# Fitting a minibinder to a recombinase

This site on the target, a recombinase, poses an awkward chemical problem. A helix displays positive and negative side chains close together, while the neighboring loop and strand mix exposed backbone with small nonpolar patches. A binder has to cover the greasy parts without leaving polar groups stripped of water and short of partners.

Here a 65-residue minibinder is varied step by step, each variant built on the best design so far, called the parent. All structures and effects on binding are computed predictions, not laboratory measurements.

Target sequence: MNKAEKEHMRRVAELGCIICGQPAELHHINNSTMGKRSSNYEVIPLCHIHHRNGGFGIAIHAGLRTWQENHGYEKDLLEEVKKRLELL

Starting binder: DDNFARRLIAHAQIADLDPGPPDPEPMRRLFRRYRARVGDARARAAVRRIVRDHPPLPMLKRLLQ

Computed backbone of the complex, before any changes:
């Protein structure tokens, strides 16, 4: 991981969870059409509950489709993250 | 306190995600600044709460050693 990637990921994490504002982990958005993990620039900040420790419909790792119905699509949230970073 | 937690978790997570050798120094600098502001006992208590409330990352535990 190069310096630019680390700086980007740090800035994203420091925004706080995009859903609730709590301290955030980094989630690489799911690109199911490619079957591969997205780049280190395609991350959204999620607290541990919304990332992996919450239940179905709360944590993205517990069910992506239902999560997106409740909170919004990953790509749209990624654009929101990019907009917030531009305002810094 | 919330800002400290947010920043500490960000640094710890990036150190864990980086495939290269771990670099704890960004976290240590952040901890030293916080400790200087609030004192050693409160700074250590804050780190223990973060480790307890979040799945522990290896780098976070190094601050308590």
């Amino acid at each position: 991981m190069n310096k630019a990637e680390k700086e980007h990921m740090r800035r994203v994490a420091e925004l706080g969870c995009i859903i609730c504002g709590q301290p955030a982990e980094l989630h690489h958005i799911n690109n199911s059409t490619m079957g591969k993990r997205s780049s280190n620039y395609e991350v959204i900040p999620l607290c541990h509950i919304h990332h992996r420790n919450g239940g179905f419909g709360i944590a993205i790792h517990a069910g992506l489709r239902t999560w997106q119905e409740n909170h919004g699509y990953e790509k749209d949230l990624l654009e929101e993250v990019k907009k917030r970073l531009e305002l810094l | 306190d919330d800002n400290f937690a947010r920043r500490l978790i960000a640094h710890a997570q990036i150190a864990d995600l980086d495939p290269g050798p771990p670099d704890p120094e960004p976290m240590r600098r952040l901890f030293r600044r916080y400790r200087a502001r609030v004192g050693d006992a409160r700074a250590r208590a804050a780190v223990r709460r973060i480790v307890r409330d979040h799945p522990p990352l290896p780098m976070l535990k190094r601050l308590l050693q």

## The binder's first helix

The first variant changes binder arginine 6 to asparagine and proline 19 to tyrosine. Arg6, on the first helix, hydrogen-bonds to the backbone of target Glu14, Leu15 and Gly21, while Pro19, in the following loop, grazes target Met1. With both substitutions in place, the binder is predicted to bind worse. No reliable bound arrangement emerges. Asparagine may be too short to reach that backbone, though the tyrosine could also be responsible.

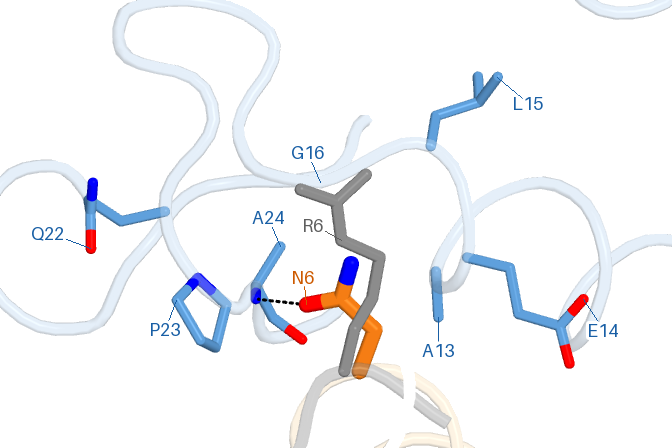
Arginine 6 to asparagine near target Glu14, Leu15 and Gly16, with the old side chain gray, the new one orange and target residues blue. Each close-up shows one of several predicted models, with close polar atoms joined by dashes; the discussion ignores those that don't recur across predictions.

Next comes isoleucine 9 to valine, where the binder brushes target Pro23 and Ala24. Carrying valine, it is expected to attach about as firmly. Val9 rests on target Pro23 and binder Ala10 meets target Ala13, but Arg6 loses its hydrogen bond to target Gly21. These shifts may cancel, and the parent stays.

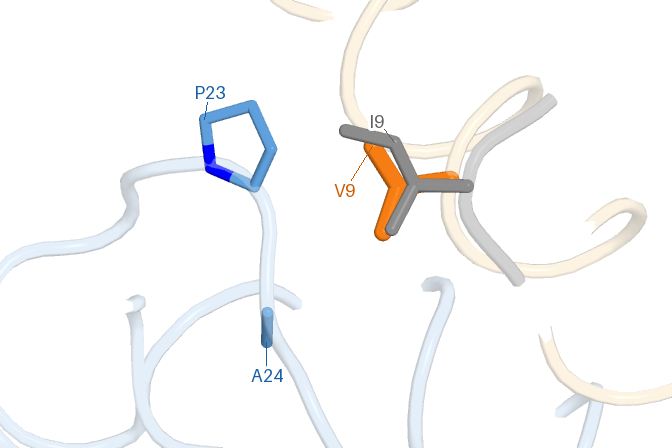
Isoleucine 9 to valine, beside target Pro23 and Ala24.

Another variant combines histidine 11 to tryptophan, glutamine 13 to asparagine and isoleucine 14 to glycine. His11 skims target Arg10, Gln13 hydrogen-bonds to the backbone of target Ala24 and Leu26, and Ile14 lies against target Lys6, Met9 and Arg10. I'd call this a heavy loser for predicted binding. The binder's placement becomes uncertain. Glycine removes packing surface and tends to loosen helices, making it a suspect, though an unproven one.

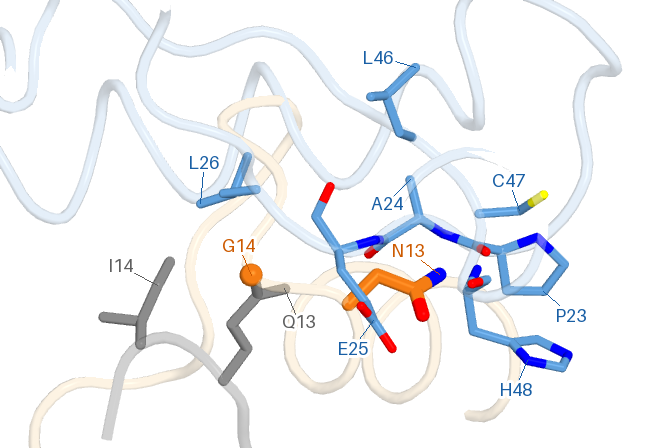
Glutamine 13 to asparagine and isoleucine 14 to glycine, overlaid on the parent's pose near target Ala24, Glu25 and Leu26.

Alanine 5 to tryptophan enlarges a binder side chain that sits against target Pro23. The computed result is weaker binding, with no dependable picture of the complex. Aromatic rings often stack well on proline, but this one may be too bulky for the space.

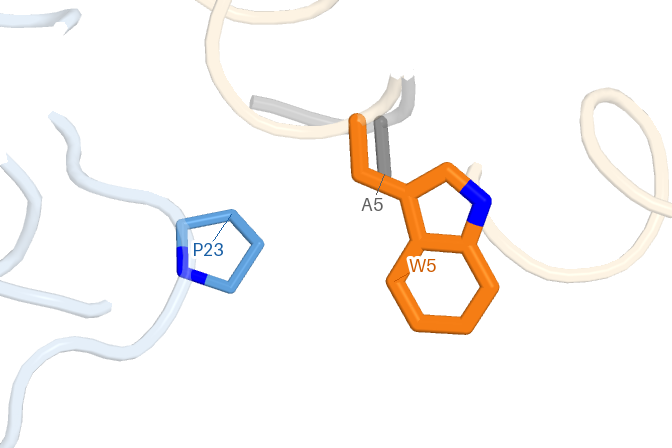
Alanine 5 to tryptophan, next to target Pro23.

## The third helix and the middle of the interface

Where the binder's third helix ends, aspartate 53 to leucine, histidine 54 to methionine and proline 55 to glutamate arrive together. His54 leans on target His48, while Asp53 and Pro55 lightly touch target His48 and Asn53, respectively. With this trio in place, the binder is modelled as binding worse. It finds no convincing position, so contacts cannot say which substitution matters.

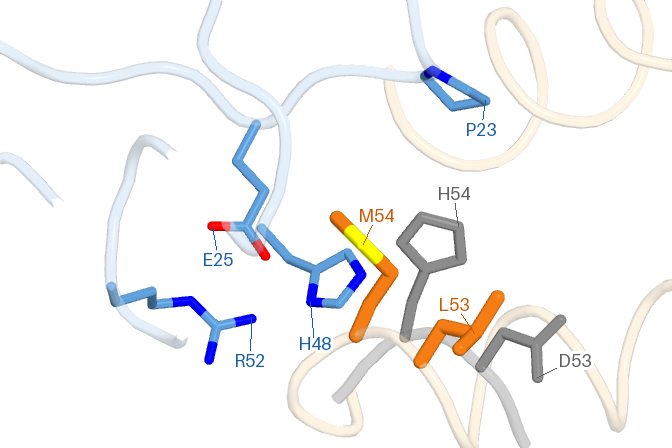
Histidine 54 to methionine and aspartate 53 to leucine, near target Glu25, His48 and Arg52.

The next variant pairs isoleucine 14 to valine with isoleucine 50 to leucine. Ile14 nestles among target Lys6, Met9 and Arg10, whereas Ile50, on the third helix, has no lasting target contact. Carrying both, the binder is predicted to attach more firmly, and it becomes the parent.

Val14 keeps the same partners and Leu50 stays off the target. Binder Ala10 gains packing on target Ala13 and Glu14, and Leu17 on target Met9, although Arg6 releases target Gly21. The smaller valine may let the helix settle closer, but an internal effect of Leu50 is also possible.

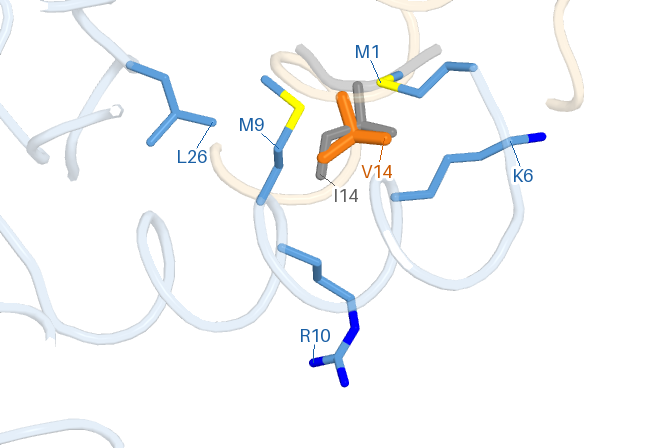
Isoleucine 14 to valine, among target Lys6, Met9 and Arg10.

Aspartate 53 to alanine comes alone. In this parent, Asp53 touches target His48 and makes backbone hydrogen bonds to target His48 and Asn53. I'd call alanine a major loser for modelled binding. It still touches His48, but the hydrogen bonds vanish and binder Leu17 leaves target Leu26. Aspartate may hold the helix end in a shape that suits those bonds.

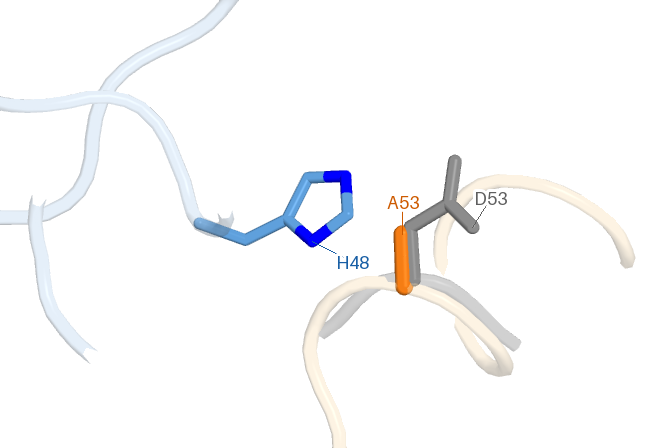
Aspartate 53 to alanine, beside target His48.

## Along the target's helix, loop and strand

Now the binder takes aspartate 2 to leucine, leucine 17 to methionine and arginine 48 to glutamate. Only Leu17 has steady partners beforehand: target Met9, Leu26 and His28. Binding is computed to be tighter, and all three substitutions carry forward.

Leu2 reaches target Gln22, Met17 rests on target Met9, and Glu48 stays clear of the interface. Binder Arg6 regains target Gly21 and Pro55 meets target His48, while Gln13 loses hold of target Leu26. Better nonpolar coverage at the ends of the first helix is a plausible reason.

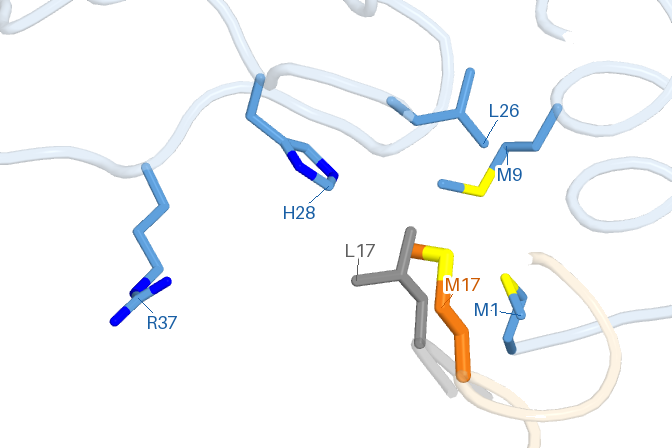
Leucine 17 to methionine, near target Met9, Leu26 and His28.

Alanine 10 to glutamine is then paired with aspartate 53 to isoleucine. Binder Ala10 sits against target Ala13 and Glu14, and Asp53 now only grazes target His48. With these in place, the binder is expected to bind far worse. No trustworthy complex forms in the prediction. Glutamine may crowd the facing helices, though losing Asp53 has already proved costly in an earlier parent.

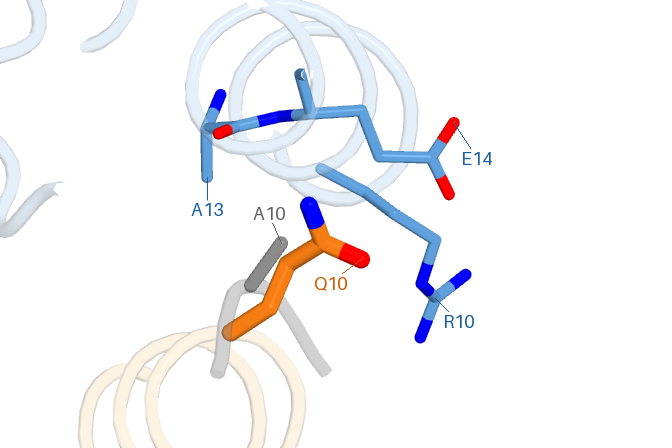
Alanine 10 to glutamine, facing target Arg10, Ala13 and Glu14.

The next pair is alanine 5 to methionine and glutamine 13 to histidine. Here Ala5 brushes target Pro23 and Gln13 lies on target Glu25. Carrying both, the binder is predicted to attach with about equal firmness, so the parent stays. Met5 packs against target Pro23, and His13 keeps target Glu25 while hydrogen-bonding to the backbone of target Ala24. Binder Pro55 leaves target His48, perhaps offsetting the gains.

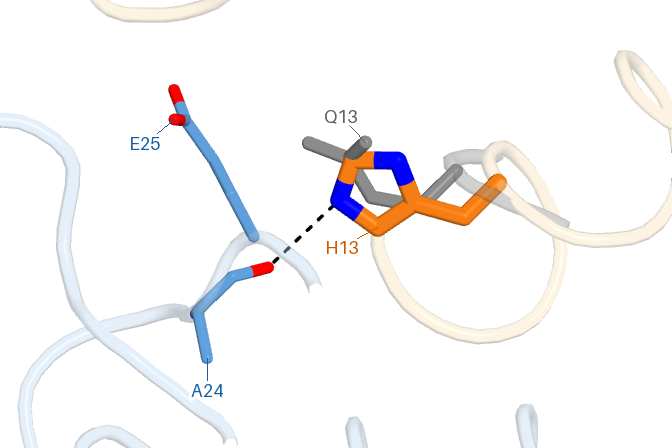
Glutamine 13 to histidine, beside target Ala24 and Glu25.

At the same positions, facing target Pro23 and Glu25, another variant tries alanine 5 to proline and glutamine 13 to arginine. I'd call this pair a loser for predicted binding. Arg13 forms a salt bridge with target Glu25, but Pro5 has no steady partner, Leu2 leaves target Gln22 and Ala10 leaves target Glu14. Proline lacks a backbone amide hydrogen and may distort the helix, though arginine could share the blame.

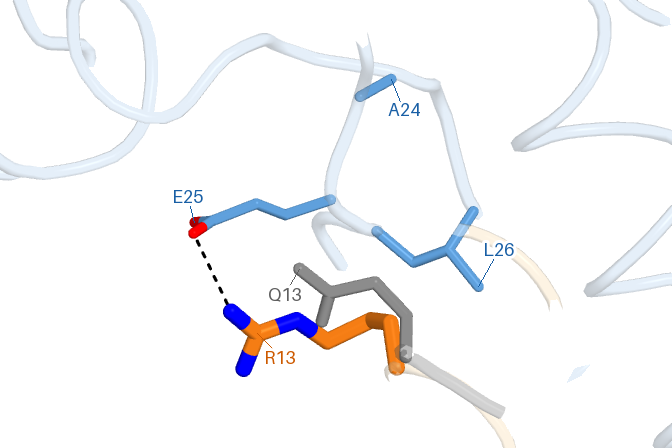
Glutamine 13 to arginine, near target Ala24, Glu25 and Leu26.

Alanine 15 to glutamate puts a charge at a first-helix position with no regular target contact. Computed binding is far tighter, and this variant becomes the parent. Glu15 forms a salt bridge with target Lys6, while binder Met17 picks up target Leu26 and Asp18 picks up target Met1. The added charge pair probably anchors this end of the helix without sacrificing an existing contact.

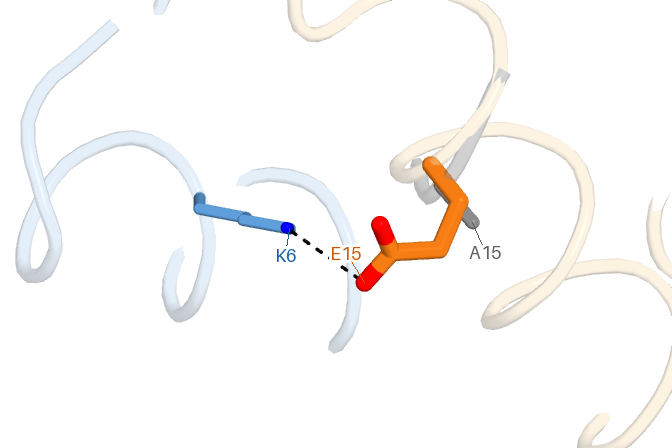
Alanine 15 to glutamate, with target Lys6.

Histidine 54 to phenylalanine alters a binder loop residue that now rests on target Glu25. With phenylalanine in place, the binder is predicted to bind far worse. The ring spreads over target Pro23, Ala24 and Glu25, and binder Gln13 gains hydrogen bonds to the target backbone. However, Met17, Asp18 and Pro55 lose target Leu26, Met1 and His48, respectively. A locally richer fit may tilt the binder away from its other supports.

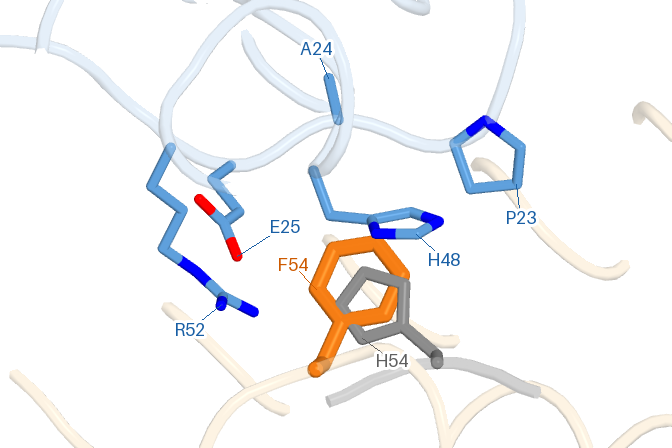
Histidine 54 to phenylalanine, near target Pro23, Ala24 and Glu25.

## The face and flanks of the first helix

Alanine 10 to leucine changes just the binder residue lying against target Ala13 and Glu14. Carrying leucine, the binder is expected to attach much less firmly, and its position on the target is unresolved. The likely reason is space: the helices seem to leave room for little more than a methyl group, which also fits the glutamine variant.

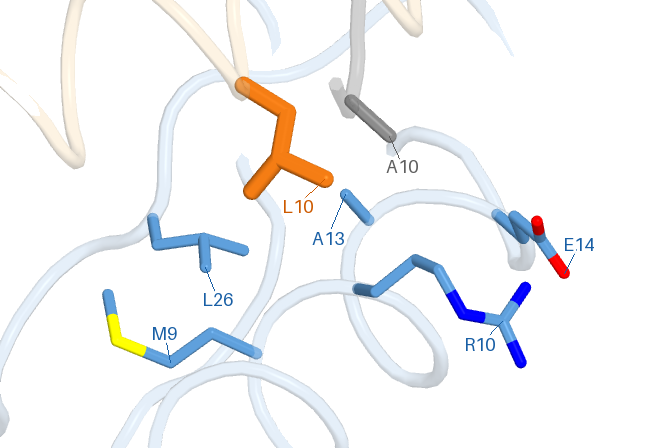
Alanine 10 to leucine, facing target Met9, Arg10, Ala13 and Glu14.

A broader variant combines arginine 7 to tyrosine, glutamine 13 to lysine and proline 55 to glutamine. Arg7 makes a salt bridge with target Glu14, Gln13 touches target Glu25, and Pro55 touches target His48. I'd call the combination a loser for computed binding.

Tyr7 keeps the packing but loses the salt bridge. Lys13 pairs with target Glu25 yet sits near positively charged target Arg52, to which Gln55 makes a backbone hydrogen bond. The lost bridge and new repulsion may outweigh the gains.

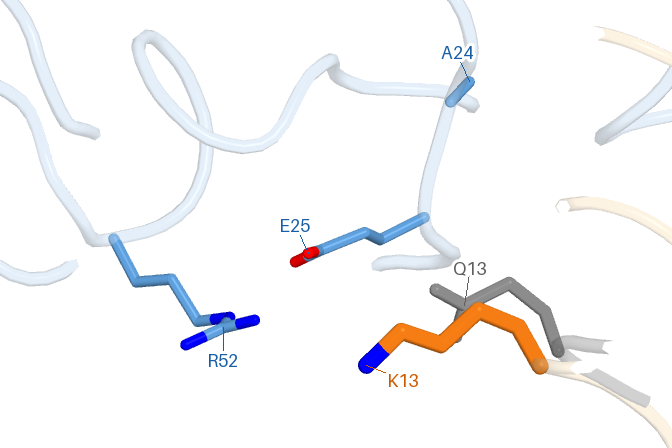
Glutamine 13 to lysine, near target Glu25 and Arg52.

Alanine 5 to valine comes with histidine 11 to glutamine. Ala5 skims target Pro23, while His11 lies along target Arg10. The computation gives much weaker binding. Val5 packs against target Pro23, but Gln11 hardly reaches target Arg10 and Pro55 leaves target His48. Lost ring packing or valine's modest helix preference could contribute, though these small shifts hardly explain so large a drop.

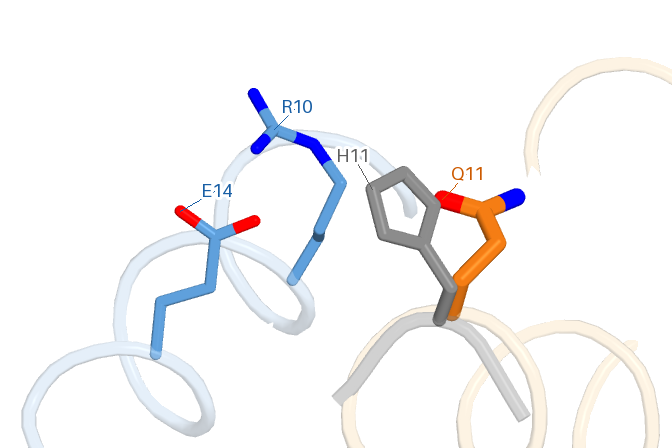
Histidine 11 to glutamine, beside target Arg10 and Glu14.

Leucine 2 to aspartate and methionine 17 to leucine restore two starting residues. Leu2 covers target Gln22 and Pro23, and Met17 spans target Met9 and Leu26. With these reversions in place, the binder is modelled as binding worse. Asp2 has no stable contact, and Leu17 keeps only target Leu26. This suggests that Leu2, Met17 or both contribute useful packing, since binder Glu48 is unchanged.

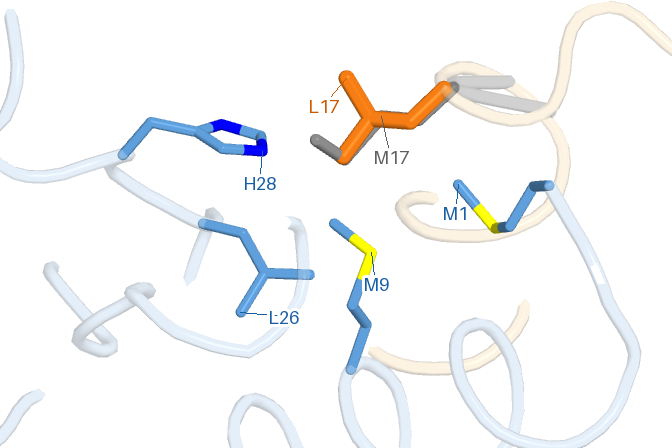
Methionine 17 to leucine, near target Met9 and Leu26.

Alanine 5 to methionine returns, now with methionine 17 to valine. Ala5 is at the fringe of target Pro23, and Met17 lies on target Met9 and Leu26. Carrying this pair, the binder is predicted to attach far less firmly. Met5 only grazes target Pro23, and Val17 trades its position's former partners for target Met1. Because Met5 appears in an earlier neutral variant, valine's short reach is the likelier cause.

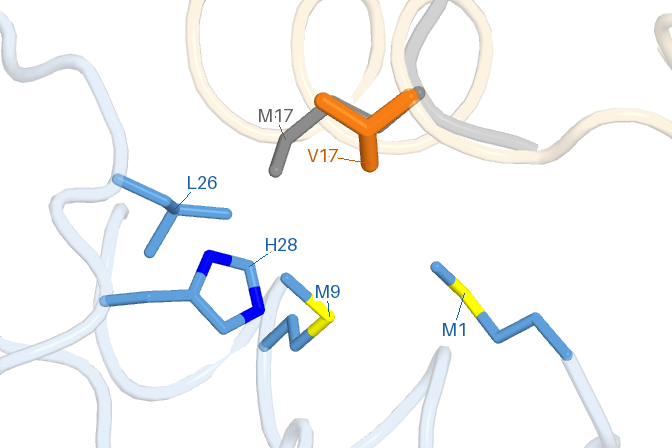
Methionine 17 to valine, near target Met1, Met9 and Leu26.

Another variant joins alanine 10 to threonine, methionine 17 to aspartate and histidine 54 to glutamate. Ala10 contacts target Ala13 and Glu14, Met17 target Met9 and Leu26, and His54 target Glu25. I'd call this a big loser for expected binding. No clear bound arrangement appears. Crowding at position 10, charge against a nonpolar patch at 17 and repulsion from target Glu25 are all plausible, but cannot be separated.

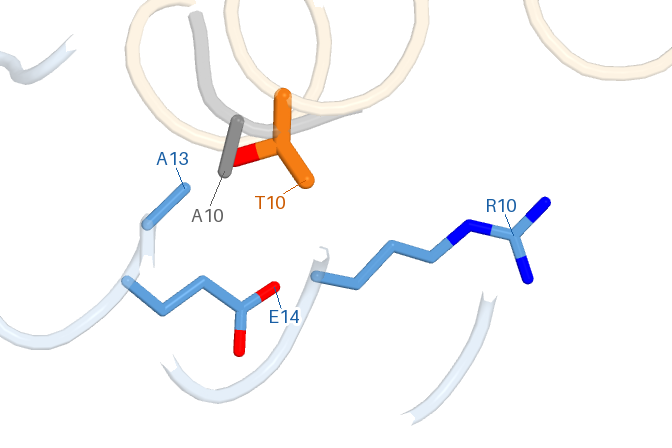
Alanine 10 to threonine, facing target Arg10, Ala13 and Glu14.

## The whole interface

The best design is the parent that introduces alanine 15 to glutamate, and it also carries Leu2, Val14, Met17, Glu48 and Leu50. It is predicted to bind far better than the start, with a confidently modelled interface.

Final binder: DLNFARRLIAHAQVEDMDPGPPDPEPMRRLFRRYRARVGDARARAAVERLVRDHPPLPMLKRLLQ

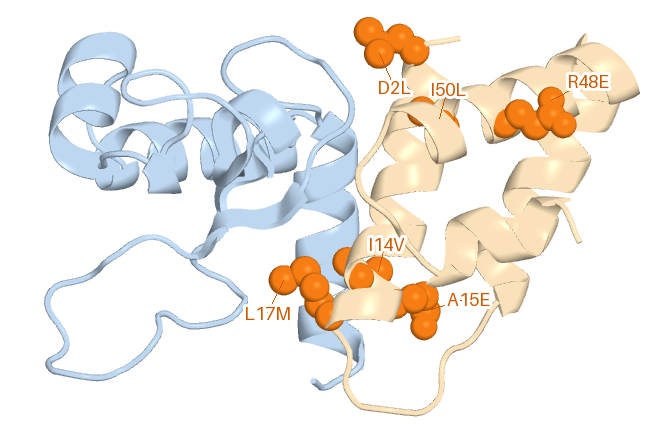
The final complex, with the target pale blue, the binder pale orange and side chains that differ from the start as orange spheres.

The predictions favor a first helix with a compact center: tiny Ala10 against target Ala13 and Glu14, and modest, nonpolar Val14 among target Lys6, Met9 and Arg10. Longer nonpolar side chains suit its ends, with Leu2 on target Gln22 and Pro23, and flexible Met17 on target Met9 and Leu26.

Around that core, they favor matched charges, with acidic Glu15 and Asp18 for target Lys6 and basic Arg7 for target Glu14. Binder Arg6 supplies a long hydrogen-bond donor for the target's loop backbone, His11 covers target Arg10, and uncharged polar Gln13 sits beside target Glu25. At the end of the third helix, Asp53 and His54 are worth keeping.

On their own, leucine at binder position 10, tryptophan at 5, alanine at 53 and phenylalanine at 54 each weaken predicted binding. Combined substitutions also caution, less conclusively, against a short side chain at 17 or a positive charge at 13. Overall, the predictions favor adding a partner at the rim while leaving the close fit between the helices intact.